User: The target is photoactive yellow protein from Rhodovibrio: MTAIDFGDPNLATRLDAMPQEQLDALPFGILKLDSAGRIVGYNRIESEIVEIDFARRINHNFFTEIAPCMDNPFFRGRFEEGIQEGGLALDFEFETDMDPRADHIRVRMLTSNTPNQYWVAIKRL
The starting nanobody, numbered sequentially along its chain, is: QVQLQESGGGLVQAGGSLRLSCAASGTIDSVEIMGWYRQAPGKEREFVAAIGSRGKEHYADSVKGRFTISRDNAKNTVYLQMNSLKPEDTAVYYCAVLLRPAGAPFESLYWGQGTQVTVSS

Here is the predicted structure of the unmutated complex.
Amino acid sequence: MTAIDFGDPNLATRLDAMPQEQLDALPFGILKLDSAGRIVGYNRIESEIVEIDFARRINHNFFTEIAPCMDNPFFRGRFEEGIQEGGLALDFEFETDMDPRADHIRVRMLTSNTPNQYWVAIKRL
Amino acid sequence: QVQLQESGGGLVQAGGSLRLSCAASGTIDSVEIMGWYRQAPGKEREFVAAIGSRGKEHYADSVKGRFTISRDNAKNTVYLQMNSLKPEDTAVYYCAVLLRPAGAPFESLYWGQGTQVTVSS
């Protein structure tokens, strides 16, 4: 298994090809959301880091039910606008509480080859 | 180097107006979102308004109809016109800008140093 770099330009294609055990082996967090922001996929690292059992949160809205700090124009707004424009290929830094003293993360939002599904990859900095 | 320069705060009586501005300078490839957050003593930082590169405006419910956000893309500057100010608008206002510095592989979030706005009754 080849190590996956977070900045890989082909990251979406690689994630699309991974079964769950390979997603769970990644050194960074993964969520998969539908066009409404509902959780349709995740990996174990993300569940463990944020201490949320995502298996029990499938189809729950990520922004309004799980991470209200990301329900703002700088995160959710980027997600929604990219979908409206025909696809997501975003790579940006974010501060989890919109506070420079909070945790810093790098986020990639990428269109999946599954219709109306989108990857959200999260690397803690 | 990217820097944000804020101006326009101060003391004003209730019902008055203030205009904040925030200019991003440096070697910048693109500016995606510009906006404002505010923080009153003892409270968490809260969203006020933001404007995207294509001009879509976003407002917190508490300021809709009173505040207007705009941007000048040639100057990489965002403005917040604050009308009908209330004592509960008293806070330090922080410019927030998501931009990609020249040559950078991803966009970064930058904050201004904060501008005090005080609304007296």

Model: Every structure and binding outcome here is a computed prediction, not a measurement.

User: Does the first candidate, E107H in the binder's CDR3, carry any binding penalty?

Model: Yes, a large predicted one. The binder's Glu107 forms a salt bridge with target Arg78, rests against Phe92, and makes backbone hydrogen bonds with the strand residues Asp91 and Glu93. Histidine keeps only the backbone bonds, so the lost charge pairing is a likely cause. The starting design remains the current lead.

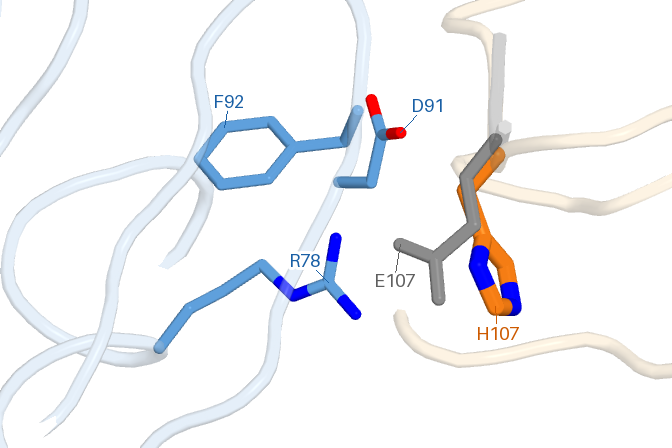
E107H is shown near target Arg78, Asp91 and Phe92, with the old side chain gray, the new one orange and target residues blue. The close-ups each come from a single predicted structure, whose polar contacts are dashed; the text counts only contacts that most of the models share.

User: How would F106N, next door, change the interaction?

Model: It would weaken it sharply, by prediction. The binder's Phe106 lies across target Asp91, Glu93 and Arg106. Asparagine still touches Asp91 and gains a hydrogen bond to Glu93, but no longer reaches the arginine. A small polar group seems a poor replacement for a broad ring on this strand surface.

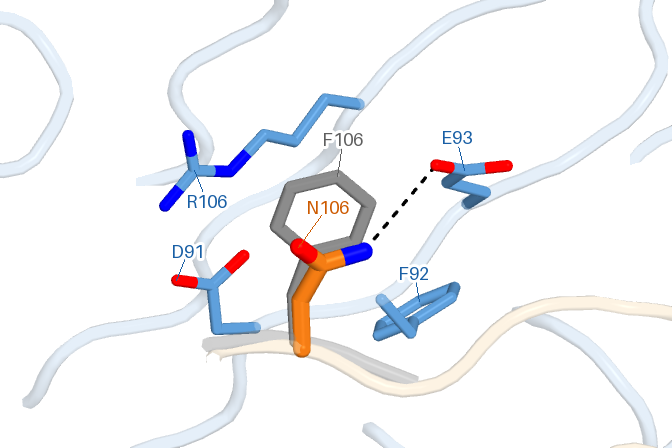
F106N is shown with target Asp91, Phe92, Glu93 and Arg106.

User: Is combining E107Y, S108T and L109F in CDR3 bad news for binding?

Model: Yes, predicted binding suffers badly. The binder's Tyr107 lacks the salt bridge to target Arg78, and Thr108 loses the serine's hydrogen bond to target Glu93. At binder position 109, leucine contacts target Phe74, Glu95 and Met98, whereas phenylalanine shifts toward Phe74, Phe75 and Phe94. The binder's Trp111 also loses its hydrogen bond to target Glu95. No single substitution can be blamed.

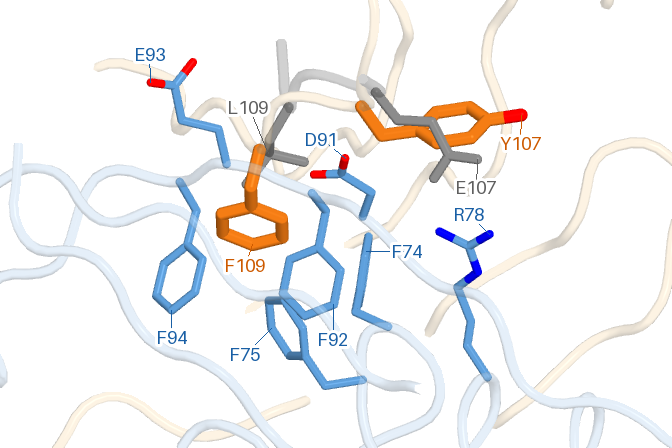
L109F and E107Y are shown with target Phe74, Arg78 and the strand from Asp91 to Phe94.

User: State how R54K in CDR2, with F106N and L109H, alters the interaction.

Model: The predicted interaction is greatly diminished. The binder's Lys54 preserves the arginine's salt bridge to target Glu85. However, Asn106 touches only target Asp91, and His109 trades target Glu95 and Met98 for Phe94. F106N is costly alone, so the other substitutions are hard to judge.

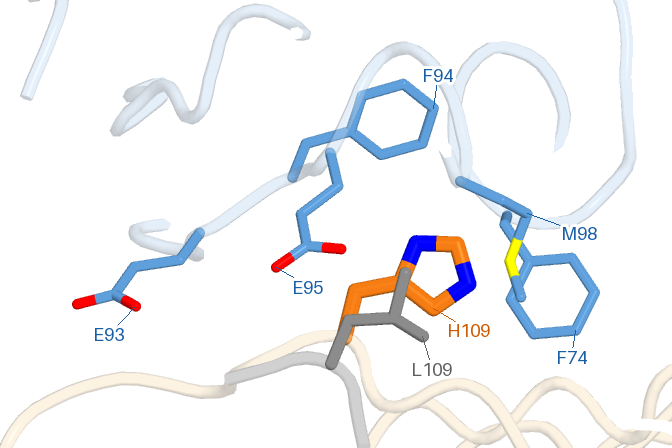
L109H is shown with target Phe74, Phe94, Glu95 and Met98.

User: Any binding penalty from A50L, P105Y and L109K?

Model: Yes, a heavy one is predicted, and the candidate has no reliable docked arrangement. In the current lead, CDR2's Ala50 sits against target Pro73, while CDR3's Pro105 only grazes target Asp91. Crowding at binder position 50 or a charge in Leu109's largely nonpolar setting could be responsible.

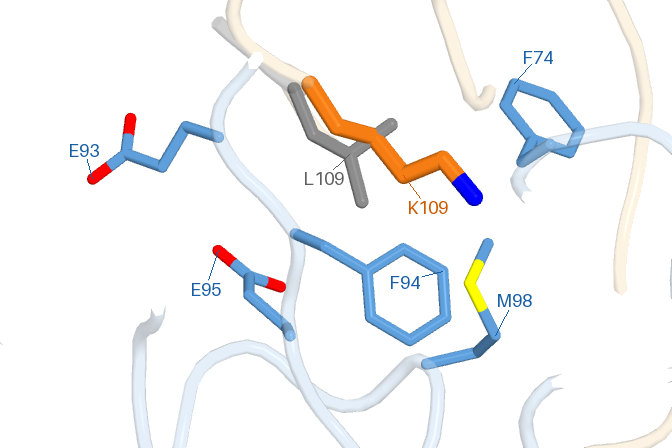
L109K is shown near target Phe74, Glu95 and Met98, with the variant laid onto the earlier design's pose.

User: What would F106A, S108G and L109N do to the interaction?

Model: They would be expected to weaken it severely, and the binder's placement becomes uncertain. Together they remove the ring covering the target's strand, the hydroxyl bonded to target Glu93, and the leucine against target Phe74 and Met98. That plausibly leaves CDR3 too little to hold on with.

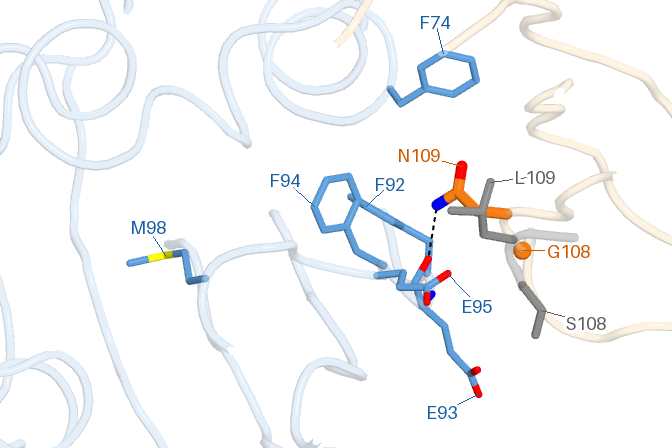
L109N and S108G are shown with target Phe74, Glu93, Glu95 and Met98.

User: Are G35V in CDR1, plus A50V and H58F in CDR2, bad news?

Model: Yes, computed binding drops steeply, with no trustworthy pose. The binder's Gly35 lies just beside target Phe74, and Ala50 and His58 both touch target Pro73. Branched valines may not fit so close to this target loop, though this candidate cannot separate the effects.

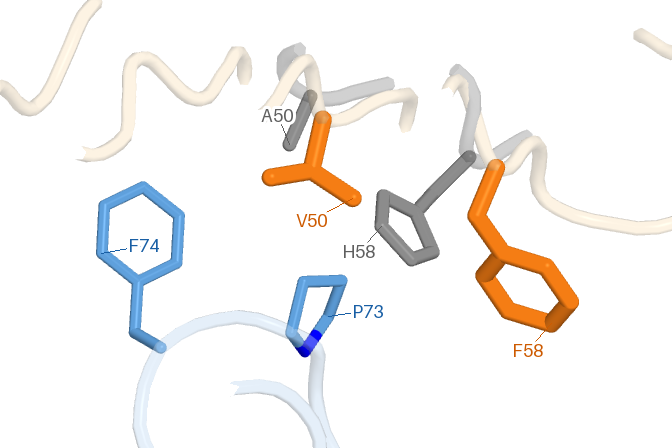
A50V and H58F are shown near target Pro73 and Phe74, with the variant laid onto the earlier design's pose.

User: State the effect of R54H, P105H and L109R.

Model: The modelled interaction is diminished. The binder's His54 loses the salt bridge to target Glu85, and His105 is as peripheral as the proline. Arg109 touches target Phe74 and Phe94 but gives up Glu95 and Met98, and the binder's Tyr37 and Trp111 also lose target Met98. Both the missing charge pair and the looser packing may contribute. The starting design still leads.

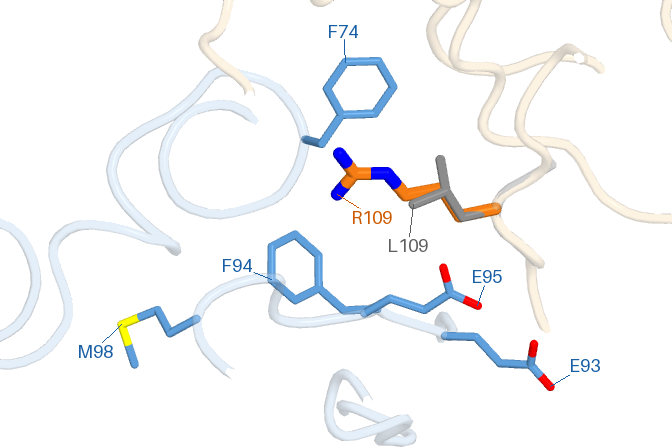
L109R is shown with target Phe74, Phe94, Glu95 and Met98.

User: Is there a penalty for H58Y?

Model: None; it's a predicted bonus. The binder's His58 touches only target Pro73. Tyrosine keeps that contact and extends to the target's helix, meeting Gly77 and hydrogen bonding to Glu81. The binder's Lys56 also settles against that glutamate. A longer aromatic side chain with a hydroxyl tip appears well suited to spanning loop and helix. This candidate becomes the current lead.

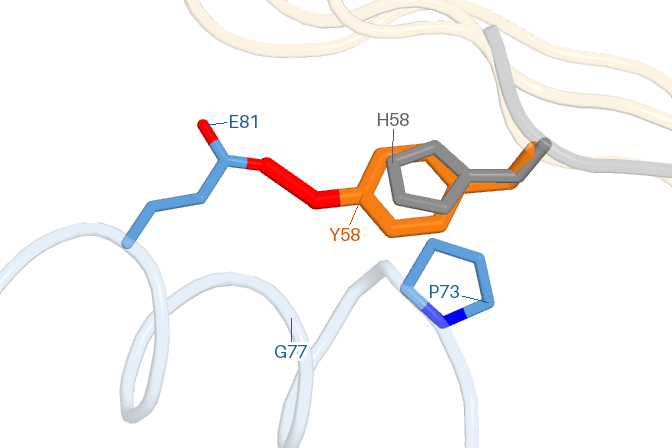
H58Y is shown with target Pro73, Gly77 and Glu81.

User: How would V97Y in CDR3 change things?

Model: It would weaken predicted binding. Either side chain at binder position 97 makes only glancing contact with target Phe74. The binder's Lys56 loses its contact with target Glu81, but the contacts don't clearly explain the decline. Valine stays.

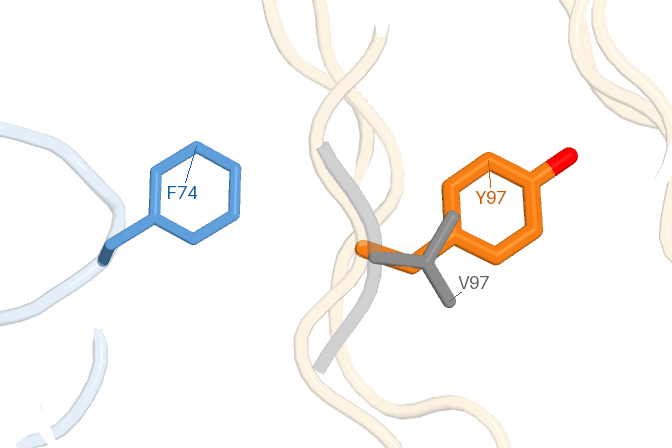
V97Y is shown with target Phe74.

User: Is the combination of G35Y, R54T and A96M bad news for binding?

Model: Yes, predicted binding suffers greatly, and no dependable complex emerges. Threonine cannot reproduce the salt bridge from binder Arg54 to target Glu85. The other substitutions add bulk beside target Phe74, which CDR3's Ala96 already touches. A tyrosine in place of glycine could overfill that space, but its share is unknown.

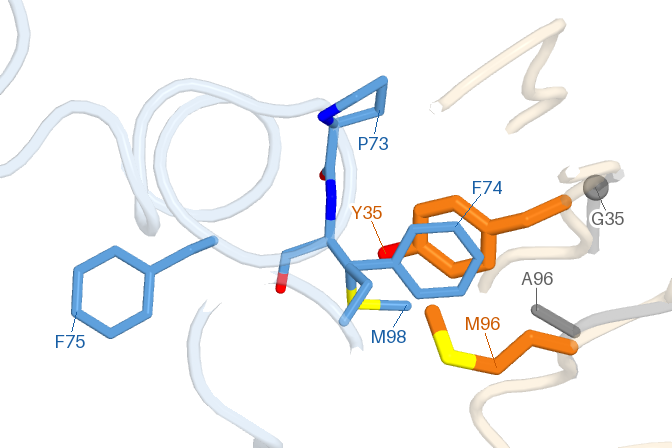
G35Y and A96M are shown near target Pro73, Phe74 and Met98, with the variant laid onto the earlier design's pose.

User: State how A50V alone alters the interaction.

Model: The predicted interaction is strongly diminished, again without a reliable pose. The binder's Ala50 fits against target Pro73, and adding just two methyl groups is enough to disrupt the modelled complex. This suggests a tight space, consistent with both earlier candidates that enlarge this residue.

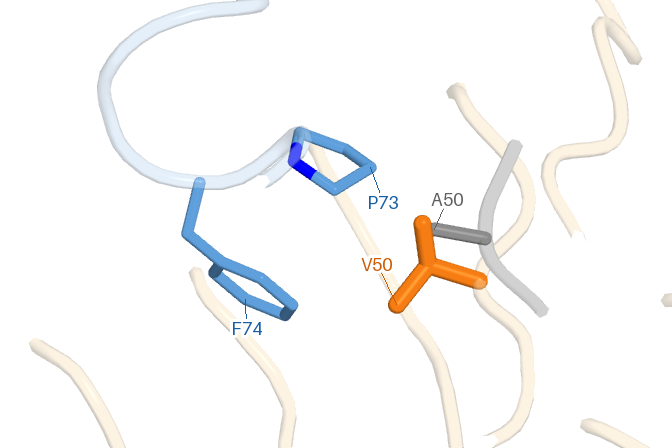
A50V is shown with target Pro73 and Phe74.

User: Any binding penalty from E107R?

Model: Yes, a large one in the prediction, and the binder has no convincing placement. The substitution puts a positive charge where the binder's glutamate pairs with target Arg78, so repulsion is likely. Histidine, tyrosine and arginine all lack the negative charge that this spot seems to need.

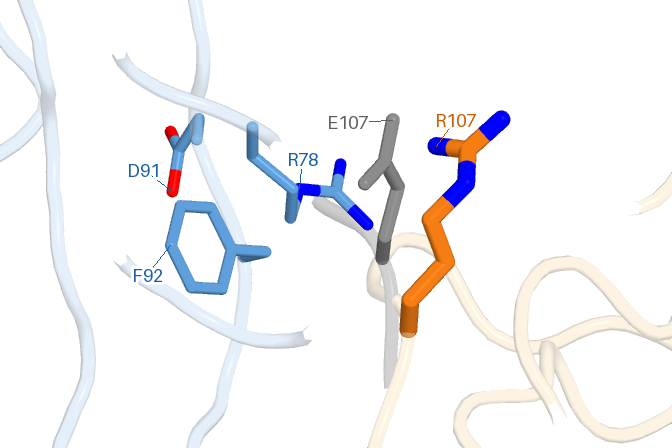
E107R is shown with target Arg78, Asp91 and Phe92.

User: How would A96I, F106Y and L109M, all in CDR3, change the interaction?

Model: They would strengthen it, according to the prediction. The binder's Ile96 stays against target Phe74 with a larger nonpolar side chain. Tyr106 keeps the phenylalanine's contacts and adds target Phe92. Met109 trades target Phe74 for Phe94 while retaining Glu95 and Met98. Target Phe74 also gains the binder's Ala50 as a neighbor and loses its Leu98.

Preserving each position's character while adjusting its shape may improve the fit, though no one substitution can take the credit. All three join H58Y in the current lead.

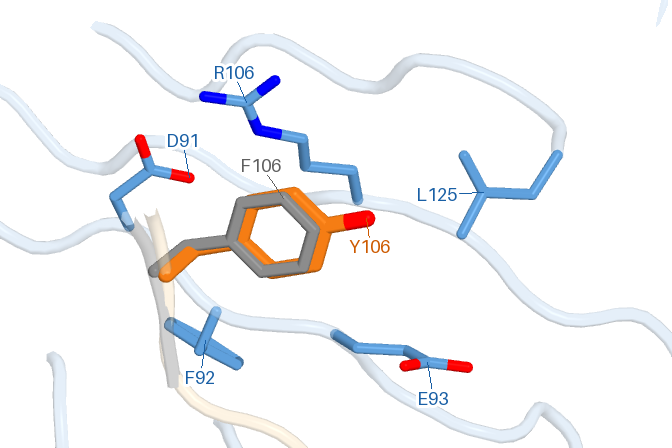
F106Y is shown with target Asp91, Phe92, Glu93 and Arg106.

User: Is L98M in the binder's CDR3 bad news?

Model: No, good news: predicted binding rises. In the current lead, the binder's Leu98 touches target Arg78 and Phe92. Methionine lets go of Arg78 and contacts both Phe74 and Phe92. Its flexible, unbranched chain probably fits better between the target's aromatic rings. The substitution is carried forward.

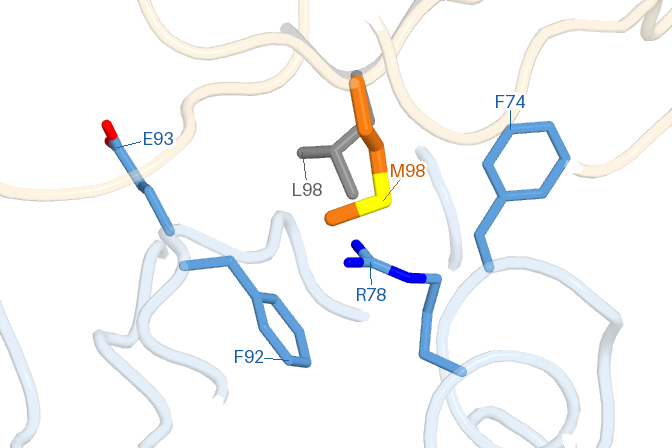
L98M is shown with target Phe74, Arg78 and Phe92.

User: State how M109W alters the interaction.

Model: The predicted interaction is greatly diminished. The binder's Trp109 keeps the methionine's contacts, adds target Phe74 and hydrogen bonds to the backbone of target Glu93. Yet binder Met98 loses target Phe74, and binder Ile33 loses target Arg78. The bulky ring may gain its contacts by displacing its neighbors, so methionine stays.

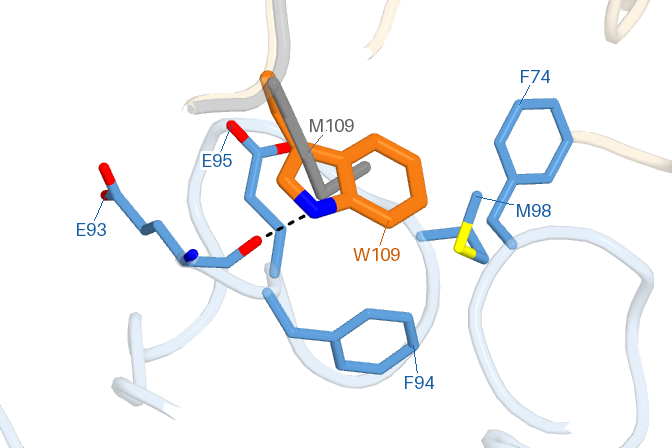
M109W is shown with target Phe74, Glu93, Phe94, Glu95 and Met98.

User: Which design is best overall?

Model: The one carrying H58Y, A96I, L98M, F106Y and L109M, which has a confidently modelled interface and is predicted to bind far better than the start.
Its sequence is: QVQLQESGGGLVQAGGSLRLSCAASGTIDSVEIMGWYRQAPGKEREFVAAIGSRGKEYYADSVKGRFTISRDNAKNTVYLQMNSLKPEDTAVYYCIVMLRPAGAPYESMYWGQGTQVTVSS

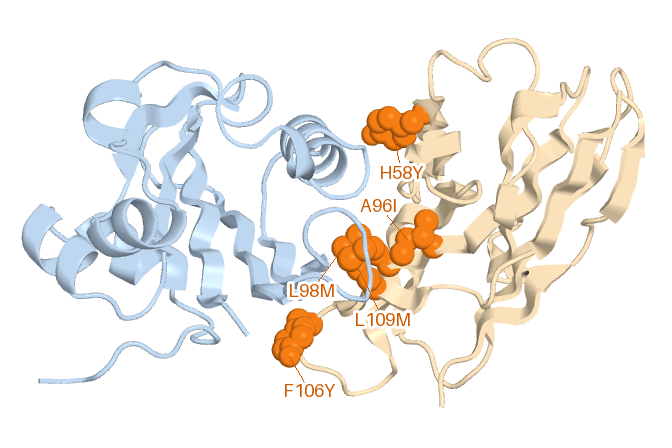
The whole final complex is shown with the target pale blue, the binder pale orange and the side chains that differ from the start as orange spheres.

User: What does this target want from a binder?

Model: The predictions favor close nonpolar packing around the target's Pro73 and Phe74. On the binder, that means a small alanine at 50 and a methionine at 98, with isoleucine at 96 also fitting. Glycine at 35 is the safer choice, though it is never varied alone.

Along the target's strand, they favor an aromatic residue at binder position 106 and glutamate at 107 to pair with target Arg78. The binder's Ser108 and Trp111 supply hydrogen bonds to target Glu93 and Glu95. Binder position 109 does best with leucine or methionine reaching target Met98. On the target's helix, the favored partners are binder Tyr58 for Glu81 and, less certainly, a positive residue at 54 for Glu85.

The predictions argue against enlarging binder position 50, losing the ring at 106 or the charge at 107, and placing tyrosine at 97. Tryptophan at 109 is also disfavored, and other aromatic, polar or charged residues there appear only in candidates predicted to bind more weakly.